# A nanobody against YajD

Target, the putative HNH nuclease YajD from Bacillota: MKIVKAFYKTTRWLKKRERILRRDEYLCQECKRFGKSTTAQTVHHIHPLEDHPEYGYENWNLISLCNPCHGSMHDRTTDELTEIGKRWKERASPPLVENSN

Starting nanobody (VHH): QVQLVESGGGLVQAGDSLRLSCAASGLISRLFEMGWFRQAPGREREFVASITVRNGSTYGTDSVKGRFAISRDNAKNTMYLQMNSLKPEDTAVYYCAADLPNSTSAGFDYWGQGTQVTVSS

Folding the sequences together gives this model.
Amino acid sequence: MKIVKAFYKTTRWLKKRERILRRDEYLCQECKRFGKSTTAQTVHHIHPLEDHPEYGYENWNLISLCNPCHGSMHDRTTDELTEIGKRWKERASPPLVENSN
Amino acid sequence: QVQLVESGGGLVQAGDSLRLSCAASGLISRLFEMGWFRQAPGREREFVASITVRNGSTYGTDSVKGRFAISRDNAKNTMYLQMNSLKPEDTAVYYCAADLPNSTSAGFDYWGQGTQVTVSS
């Protein structure tokens, strides 16, 4: 059993997921960048959870995505970030963050 | 705060070229991405093209592929949209937009007032 599966079942995560969806107006943020309104289906960790578990609940590290855009963040064979995923990661570099709105 | 000022719009004939400019000023040190959107009457605002500030990576919508080119002059903090082979369907108000990343926002937060491009046949 991978630690990642257990993380997504916790009450803490389910509450955080709902907060992020509300922040994002239940819209896919990648589609929104291109002026499209697409319902979000998941909340994505920009910096992957397995690489940075300490960012797992940080608002700046979380975005709502539709399933197609979520699938485009990682290469399906290697699990490496795609150029699209790397772009989000570059945008979301962590500062010393006191405010998690 | 960021101010965006577009210029270069106008009335042209089909087949002509125009170059739009968008000058960014204000608190632009964290500027991540700039982009062009357009809105024709009775239509939703649509994405045209964007460019990242740091590495110059570009993105563009299929309808302008091969005809429009986005670029940026880092020294002048000015983004350009070179529009070639213009068609009447390109008639719209073109908006410059900018993204400054923060923990509570995605997408473009700052917008210019727009510049009209009219392409007659």

## The site

The site is largely helical and rich in positive charge. The binder's Phe32, in CDR1, rests against target Arg87, Glu90 and Arg91, and its Glu33 forms salt bridges with target Arg33 and Arg87. Tyr59 in CDR2 lies against target Arg87, and framework Phe47 against target Phe34. In CDR3, Asp99, Pro101 and Ser105 meet target Arg91, while Ala106 sits against target Gln29 and Trp88.

All structures and binding outcomes here are computed predictions, with no experimental affinity data behind them. Numbering runs sequentially along each chain rather than by an antibody scheme. Mutations are always in the binder, and each candidate is built on and compared with the current lead, initially the starting nanobody.

## The CDR loops around target Arg87 to Arg91

In the presence of asparagine 55 to serine and glycine 107 to isoleucine, predicted binding appears greatly diminished. Asn55 in CDR2 only grazes target Glu90, as Gly107 in CDR3 does target Arg91, yet the candidate has no reliable pose. A branched side chain may not suit the loop at 107, though either mutation could be responsible.

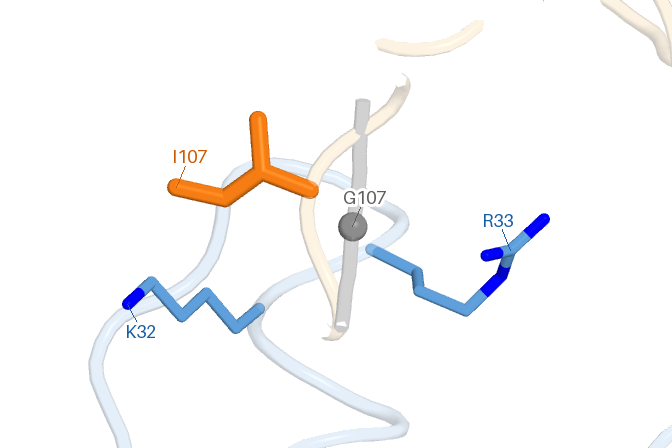
Glycine 107 to isoleucine near target Lys32 and Arg33, with the old side chain gray, the new one orange and target residues blue. The close-ups each come from a single predicted structure, whose polar contacts are dashed; the text counts only contacts that most of the models share.

Given phenylalanine 32 to methionine and leucine 100 to alanine, the candidate is expected to fall far short of the current lead. Flexible methionine replaces the flat ring against target Arg87, Glu90 and Arg91, and the model cannot settle on a complex. Leu100 has no lasting target contact, but might support CDR3 internally.

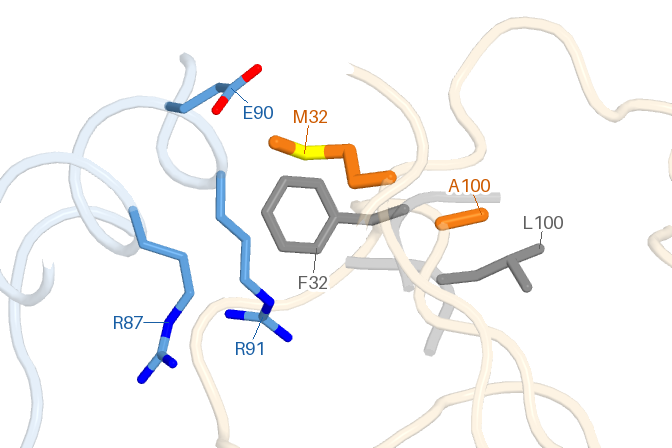
Phenylalanine 32 to methionine and leucine 100 to alanine, with target Arg87, Glu90 and Arg91.

As long as alanine 106 to aspartate and glycine 107 to tyrosine are included, the binder is predicted to underperform the current lead badly. A charge replaces the methyl against target Gln29 and Trp88, and a large ring arrives next door. No dependable pose emerges, perhaps because this stretch of CDR3 has little room.

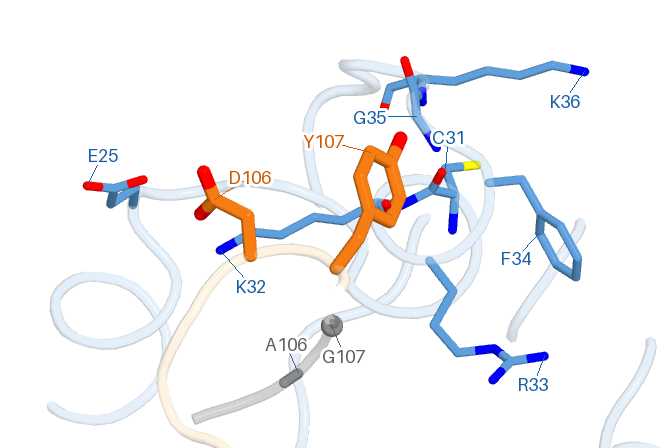
Alanine 106 to aspartate and glycine 107 to tyrosine, laid onto the earlier design's pose, with target Glu25 and Cys31 through Lys36.

Should asparagine 55 to valine and threonine 104 to valine be adopted, the target is expected to be held far more weakly. Both positions lose polar groups, and the binder's placement becomes uncertain. Asn55 only brushes target Glu90, and Thr104 target Arg23, so the contacts do not explain a loss this large.

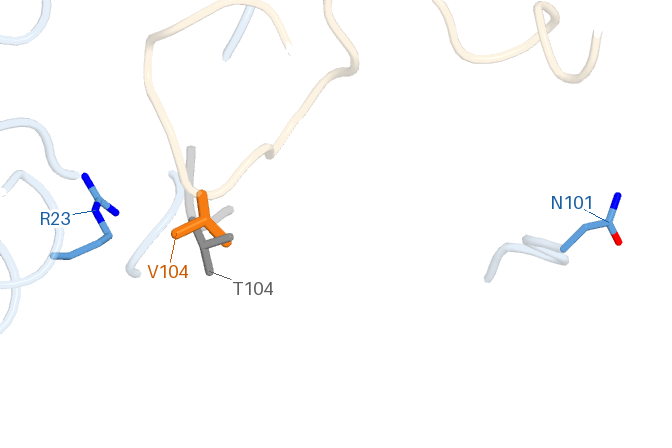
Threonine 104 to valine, with target Arg23 and Asn101.

There is reason to expect that phenylalanine 32 to tyrosine makes binding much weaker. A single added hydroxyl on the ring against target Arg87, Glu90 and Arg91 leaves no trustworthy pose. This suggests a close fit, with little tolerance for extra length or polarity.

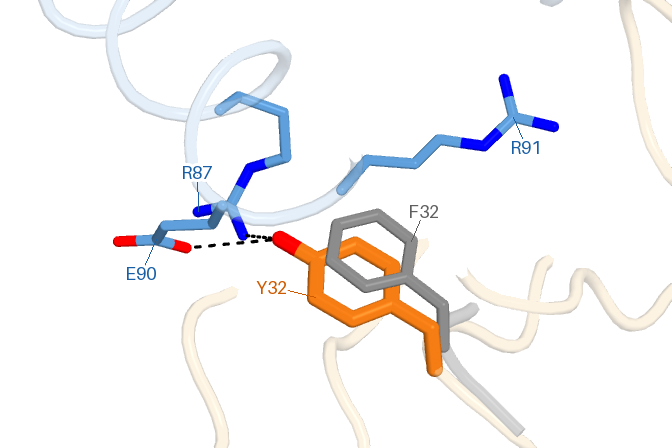
Phenylalanine 32 to tyrosine, with target Arg87, Glu90 and Arg91.

For phenylalanine 32 to tryptophan with serine 105 to aspartate, the computed verdict is strongly destabilizing for binding. A larger ring faces target Arg87, Glu90 and Arg91, and a charge lands on the residue whose backbone hydrogen-bonds to that last arginine. The complex cannot be placed reliably. A close fit at 32 could explain this, although the aspartate may contribute.

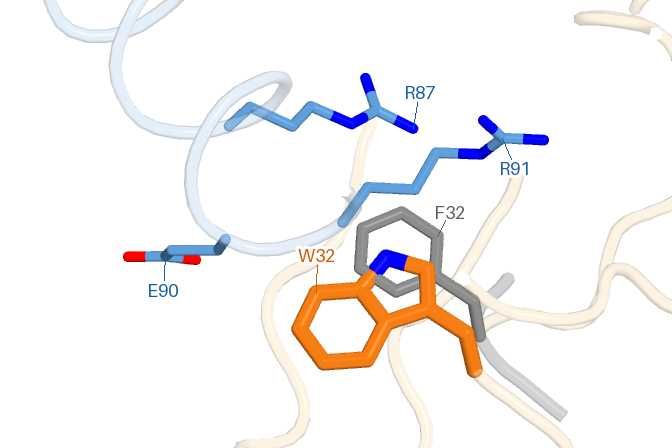
Phenylalanine 32 to tryptophan, with target Arg87, Glu90 and Arg91.

In the presence of asparagine 55 to serine and serine 105 to tryptophan, modelled binding appears diminished. Asn55 offers only a faint touch on target Glu90, whereas Ser105 bonds to target Arg91 through its backbone. The bulky indole might disturb that arrangement, but without a credible pose the cause stays open. The starting nanobody remains the current lead.

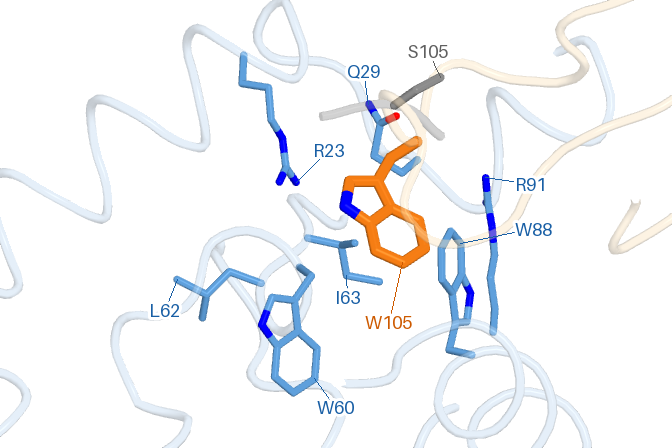
Serine 105 to tryptophan, with target Arg23, Gln29, Trp60, Leu62, Ile63, Trp88 and Arg91.

## CDR3 between target Gln29, Arg33 and Arg91

Given alanine 106 to glycine, the candidate is expected to surpass the current lead. The methyl against target Gln29 and Trp88 goes, the pose shifts, and the Gly106 backbone hydrogen-bonds to target Gln29 and Arg33. Binder Asp99 gains a salt bridge with target Arg33. Binder Asn102 now bonds backbone to backbone with target Arg91 and reaches the backbone of target Ser93. Removing the side chain apparently lets the loop settle where its main chain can engage the target. This candidate becomes the current lead.

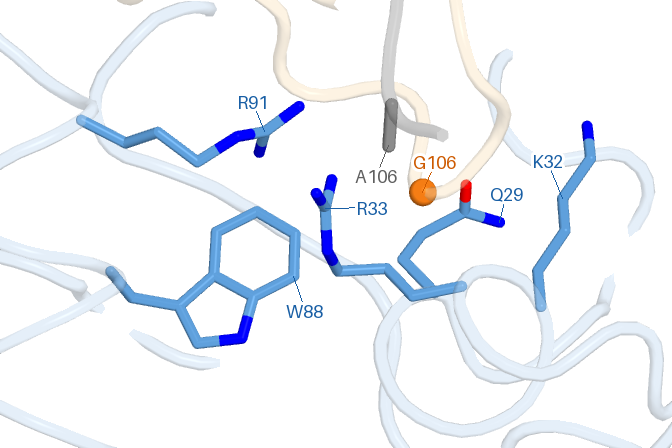
Alanine 106 to glycine, with target Gln29, Lys32, Arg33, Trp88 and Arg91.

As long as tyrosine 59 to valine and glycine 106 to glutamine are included, the binder is predicted to trail the current lead by a wide margin. Valine removes the ring lying on target Phe34 and Arg87, while glutamine adds bulk where the backbone meets target Gln29 and Arg33. Either could account for the lack of a firm pose.

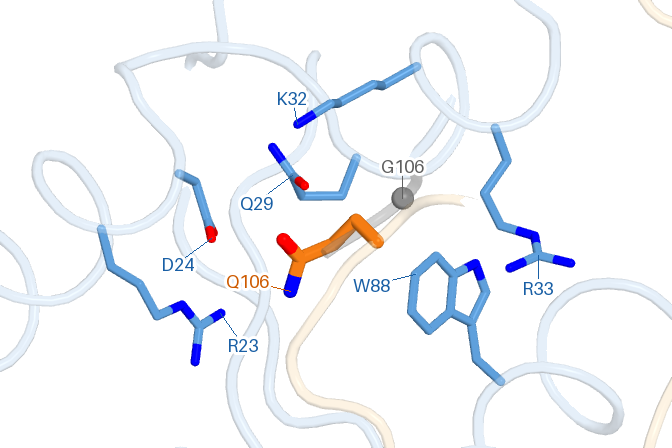
Glycine 106 to glutamine, with target Arg23, Asp24, Gln29, Lys32, Arg33 and Trp88.

Should phenylalanine 32 to proline and serine 105 to proline be adopted, the modelled hold on the target is far weaker. The ring against target Arg87, Glu90 and Arg91 is gone, and no convincing complex forms. Proline also restricts the main chain, which could upset the backbone bond from position 105 to target Arg91.

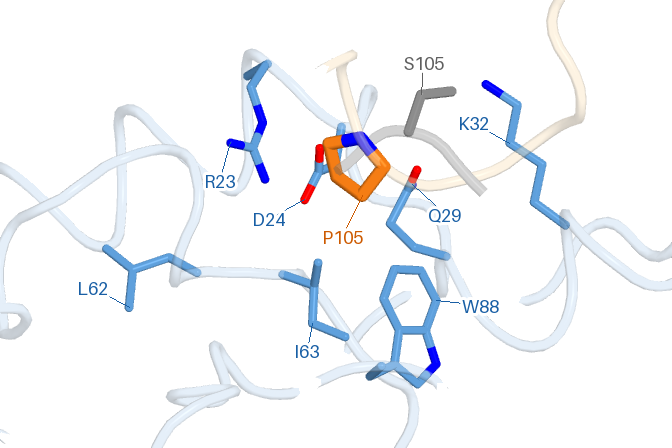
Serine 105 to proline, with target Arg23, Asp24, Gln29, Lys32, Leu62, Ile63 and Trp88.

There is reason to expect that leucine 100 to methionine makes binding neither stronger nor weaker. Both hydrophobic side chains merely skim target Arg91, so the exchange changes little at the interface. The current lead keeps its leucine.

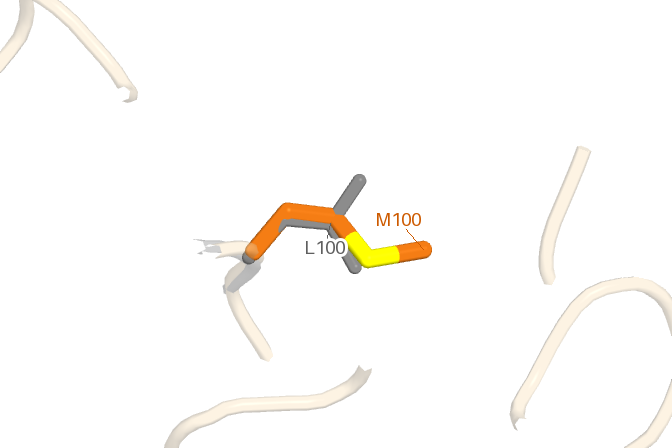
Leucine 100 to methionine, with no target residue close enough to be drawn.

For aspartate 99 to serine, the computed verdict is destabilizing for binding. Asp99 forms salt bridges with target Arg33 and Arg91, which a short, neutral serine cannot replace, and the pose becomes doubtful. The mutation stands alone, so the negative charge between these arginines probably matters.

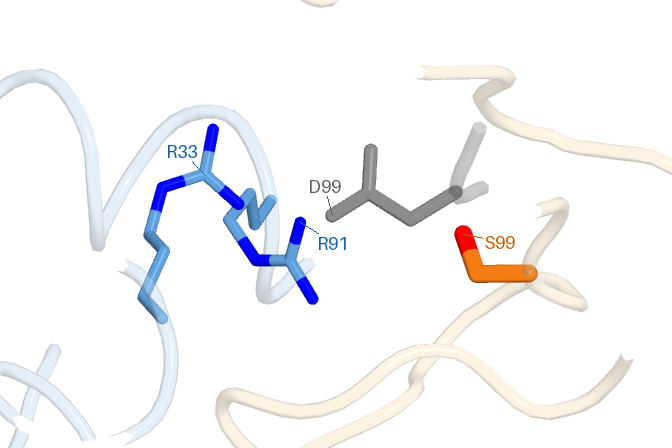
Aspartate 99 to serine, with target Arg33 and Arg91.

In the presence of arginine 30 to lysine, serine 105 to tryptophan and glycine 107 to serine, predicted binding appears diminished. Neither residue at 30 keeps a target contact. Trp105 spreads across target Gln29, Trp60, Ile63, Trp88, Arg91 and Ala92, while Ser107 grazes target Lys32 and Arg33. However, the backbone bonds from 105 to target Arg91 and from Gly106 to target Arg33 disappear. The added packing seems not to repay that loss.

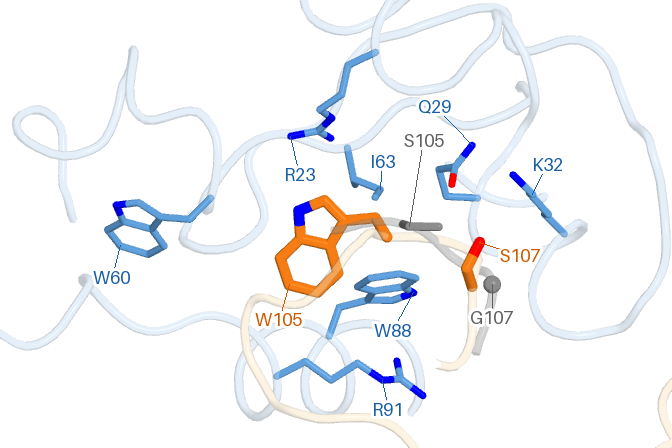
Serine 105 to tryptophan and glycine 107 to serine, with target Arg23, Gln29, Lys32, Trp60, Ile63, Trp88 and Arg91.

## The flanks of CDR3, from target Arg23 to Ser93

Given threonine 52 to valine, threonine 104 to glutamate and phenylalanine 108 to tryptophan, the candidate is expected to outdo the current lead. Position 52 stays in marginal contact with target Arg87. Thr104 lies against target Arg23 and Trp60, whereas Glu104 keeps only the arginine, whose charge it complements. Trp108 preserves the packing on target Arg33 and adds a hydrogen bond to its backbone, which phenylalanine's ring cannot make. That bond is a plausible contributor, but no mutation is isolated. All three carry forward.

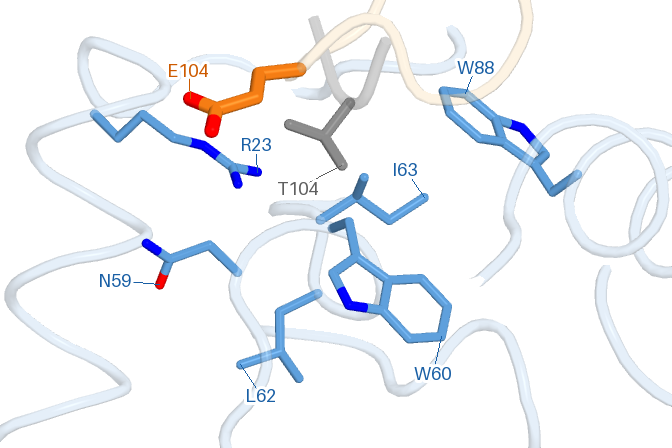
Threonine 104 to glutamate, with target Arg23, Asn59, Trp60, Leu62, Ile63 and Trp88.

As long as proline 101 to arginine and serine 105 to valine are included, predicted binding tracks the current lead closely. Where Pro101 hardly meets target Arg91, the new arginine lies against it and bonds to the backbone of target Glu90. Val105 retains the backbone bond to target Arg91, and binder Asp99 adds packing there. Meanwhile, binder Glu104 loses its packing on target Arg23, and Gly106 its bond to target Arg33. Gains and losses may cancel, and neither mutation is kept.

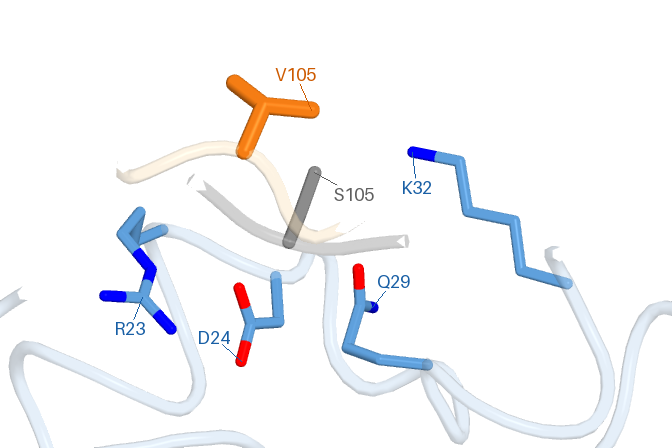
Serine 105 to valine, with target Arg23, Asp24, Gln29 and Lys32.

Should proline 101 to isoleucine and asparagine 102 to glycine be adopted, the target is expected to be held more tightly. Ile101 makes only light contact with target Arg91 and Ser93. Gly102 gives up the asparagine's packing and hydrogen bond at target Ser93, but keeps the backbone pairing with target Arg91. These contacts do not explain the gain, though a freer main chain might fit the surface better. Both mutations enter the current lead.

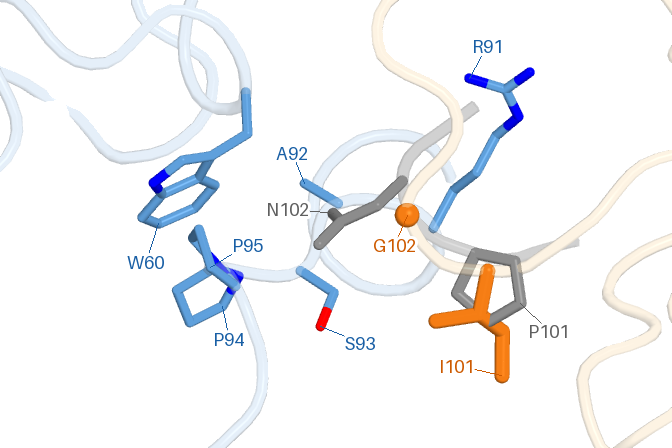
Asparagine 102 to glycine and proline 101 to isoleucine, with target Trp60 and Arg91 through Pro95.

## The CDR3 main chain and target Lys32, Arg33 and Arg91

There is reason to expect that glycine 106 to aspartate makes binding much weaker. Asp106 forms a salt bridge with target Lys32 in place of the backbone bonds to target Gln29 and Arg33. Binder Arg54 pairs with target Glu90, and Asp99 trades target Arg33 for Arg87 while packing against Arg91. Binder Tyr59 leaves target Arg87, and Glu104 loses a backbone bond to target Arg23. As with alanine, a side chain here seems to keep the loop from its best seating, and new salt bridges do not compensate.

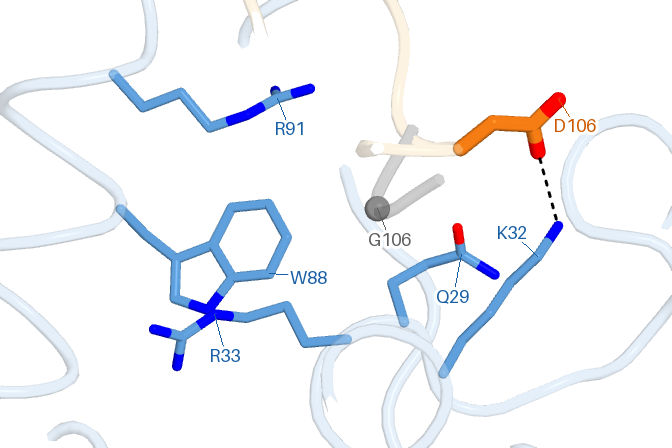
Glycine 106 to aspartate, with target Gln29, Lys32, Arg33, Trp88 and Arg91.

For serine 103 to aspartate, the computed verdict is destabilizing for binding. The backbone bond to target Arg91 survives, but the carboxylate gains no salt bridge. Binder Asp99 again switches from target Arg33 to Arg87 and packs against Arg91, while Tyr59 moves from target Arg87 to Phe34. Gly106 loses its bond to target Arg33. The added charge appears to loosen the network around that arginine.

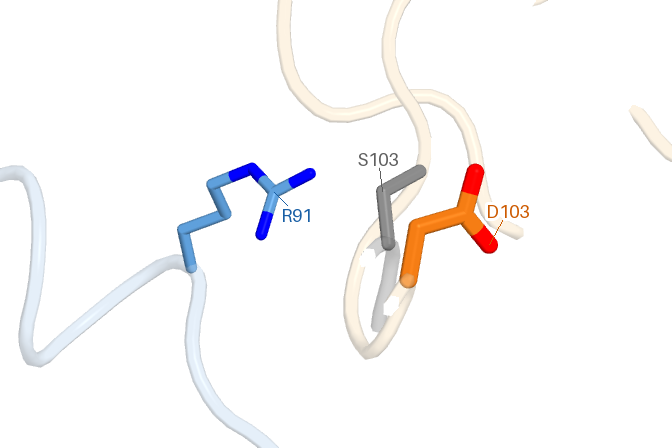
Serine 103 to aspartate, with target Arg91.

In the presence of glycine 107 to alanine and tryptophan 108 to phenylalanine, modelled binding appears diminished. In the current lead, Gly107 bonds to target Arg91 through its backbone, whereas Ala107 rests on target Lys32 instead. Phe108 still covers target Arg33 but cannot bond to its backbone. Binder Ser103 gains a hydrogen bond to target Arg91, evidently too little to offset the losses, and either mutation may be the cause.

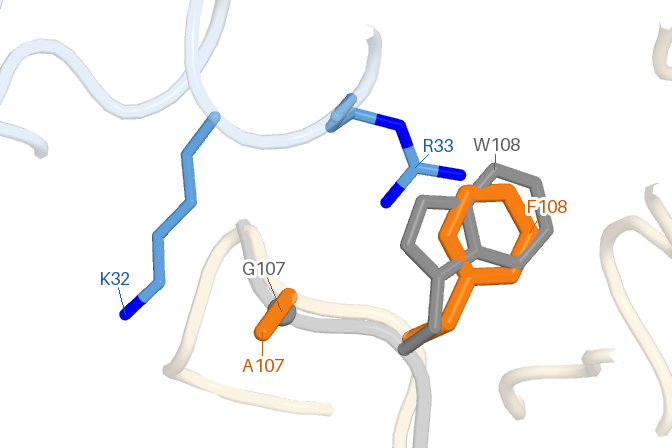
Glycine 107 to alanine and tryptophan 108 to phenylalanine, with target Lys32 and Arg33.

## The assembled interface

The best design overall carries Val52, Ile101, Gly102, Glu104, Gly106 and Trp108. Its predicted binding is far better than that of the starting nanobody, and its interface is modelled with confidence.

Final sequence: QVQLVESGGGLVQAGDSLRLSCAASGLISRLFEMGWFRQAPGREREFVASIVVRNGSTYGTDSVKGRFAISRDNAKNTMYLQMNSLKPEDTAVYYCAADLIGSESGGWDYWGQGTQVTVSS

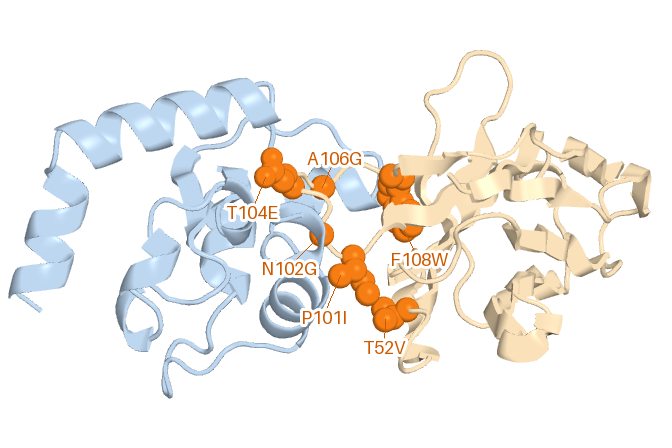
The whole final complex, with the target pale blue, the binder pale orange and side chains that differ from the start as orange spheres.

The predictions favor a CDR3 that presents its main chain to the target. Binder Gly102, Ser103, Ser105 and Gly107 bond through their backbones to target Arg91, Gly106 to target Gln29 and Arg33, and Glu104 to target Arg23. Glu104 also rests on target Asn59 and Trp60. The case for glycine is clearest at 106, while at 102 and 107 it rests on combined mutations.

Among binder side chains, the models favor an acid at 99 between target Arg33 and Arg91, phenylalanine at 32 against target Arg87, Glu90 and Arg91, and probably tryptophan at 108 on target Arg33. The binder's Glu33 salt bridges and Phe47 packing persist untested, and Tyr59 is changed only as part of a pair.

The predictions argue against replacing the binder's Phe32, even with tyrosine, and against side chains at 106 and probably 107. Tryptophan at 105 also looks unhelpful. Although the site is positively charged, aspartate at 103 or 106 lowers predicted binding, so added charge appears worthwhile only where it leaves the loop's backbone bonds intact.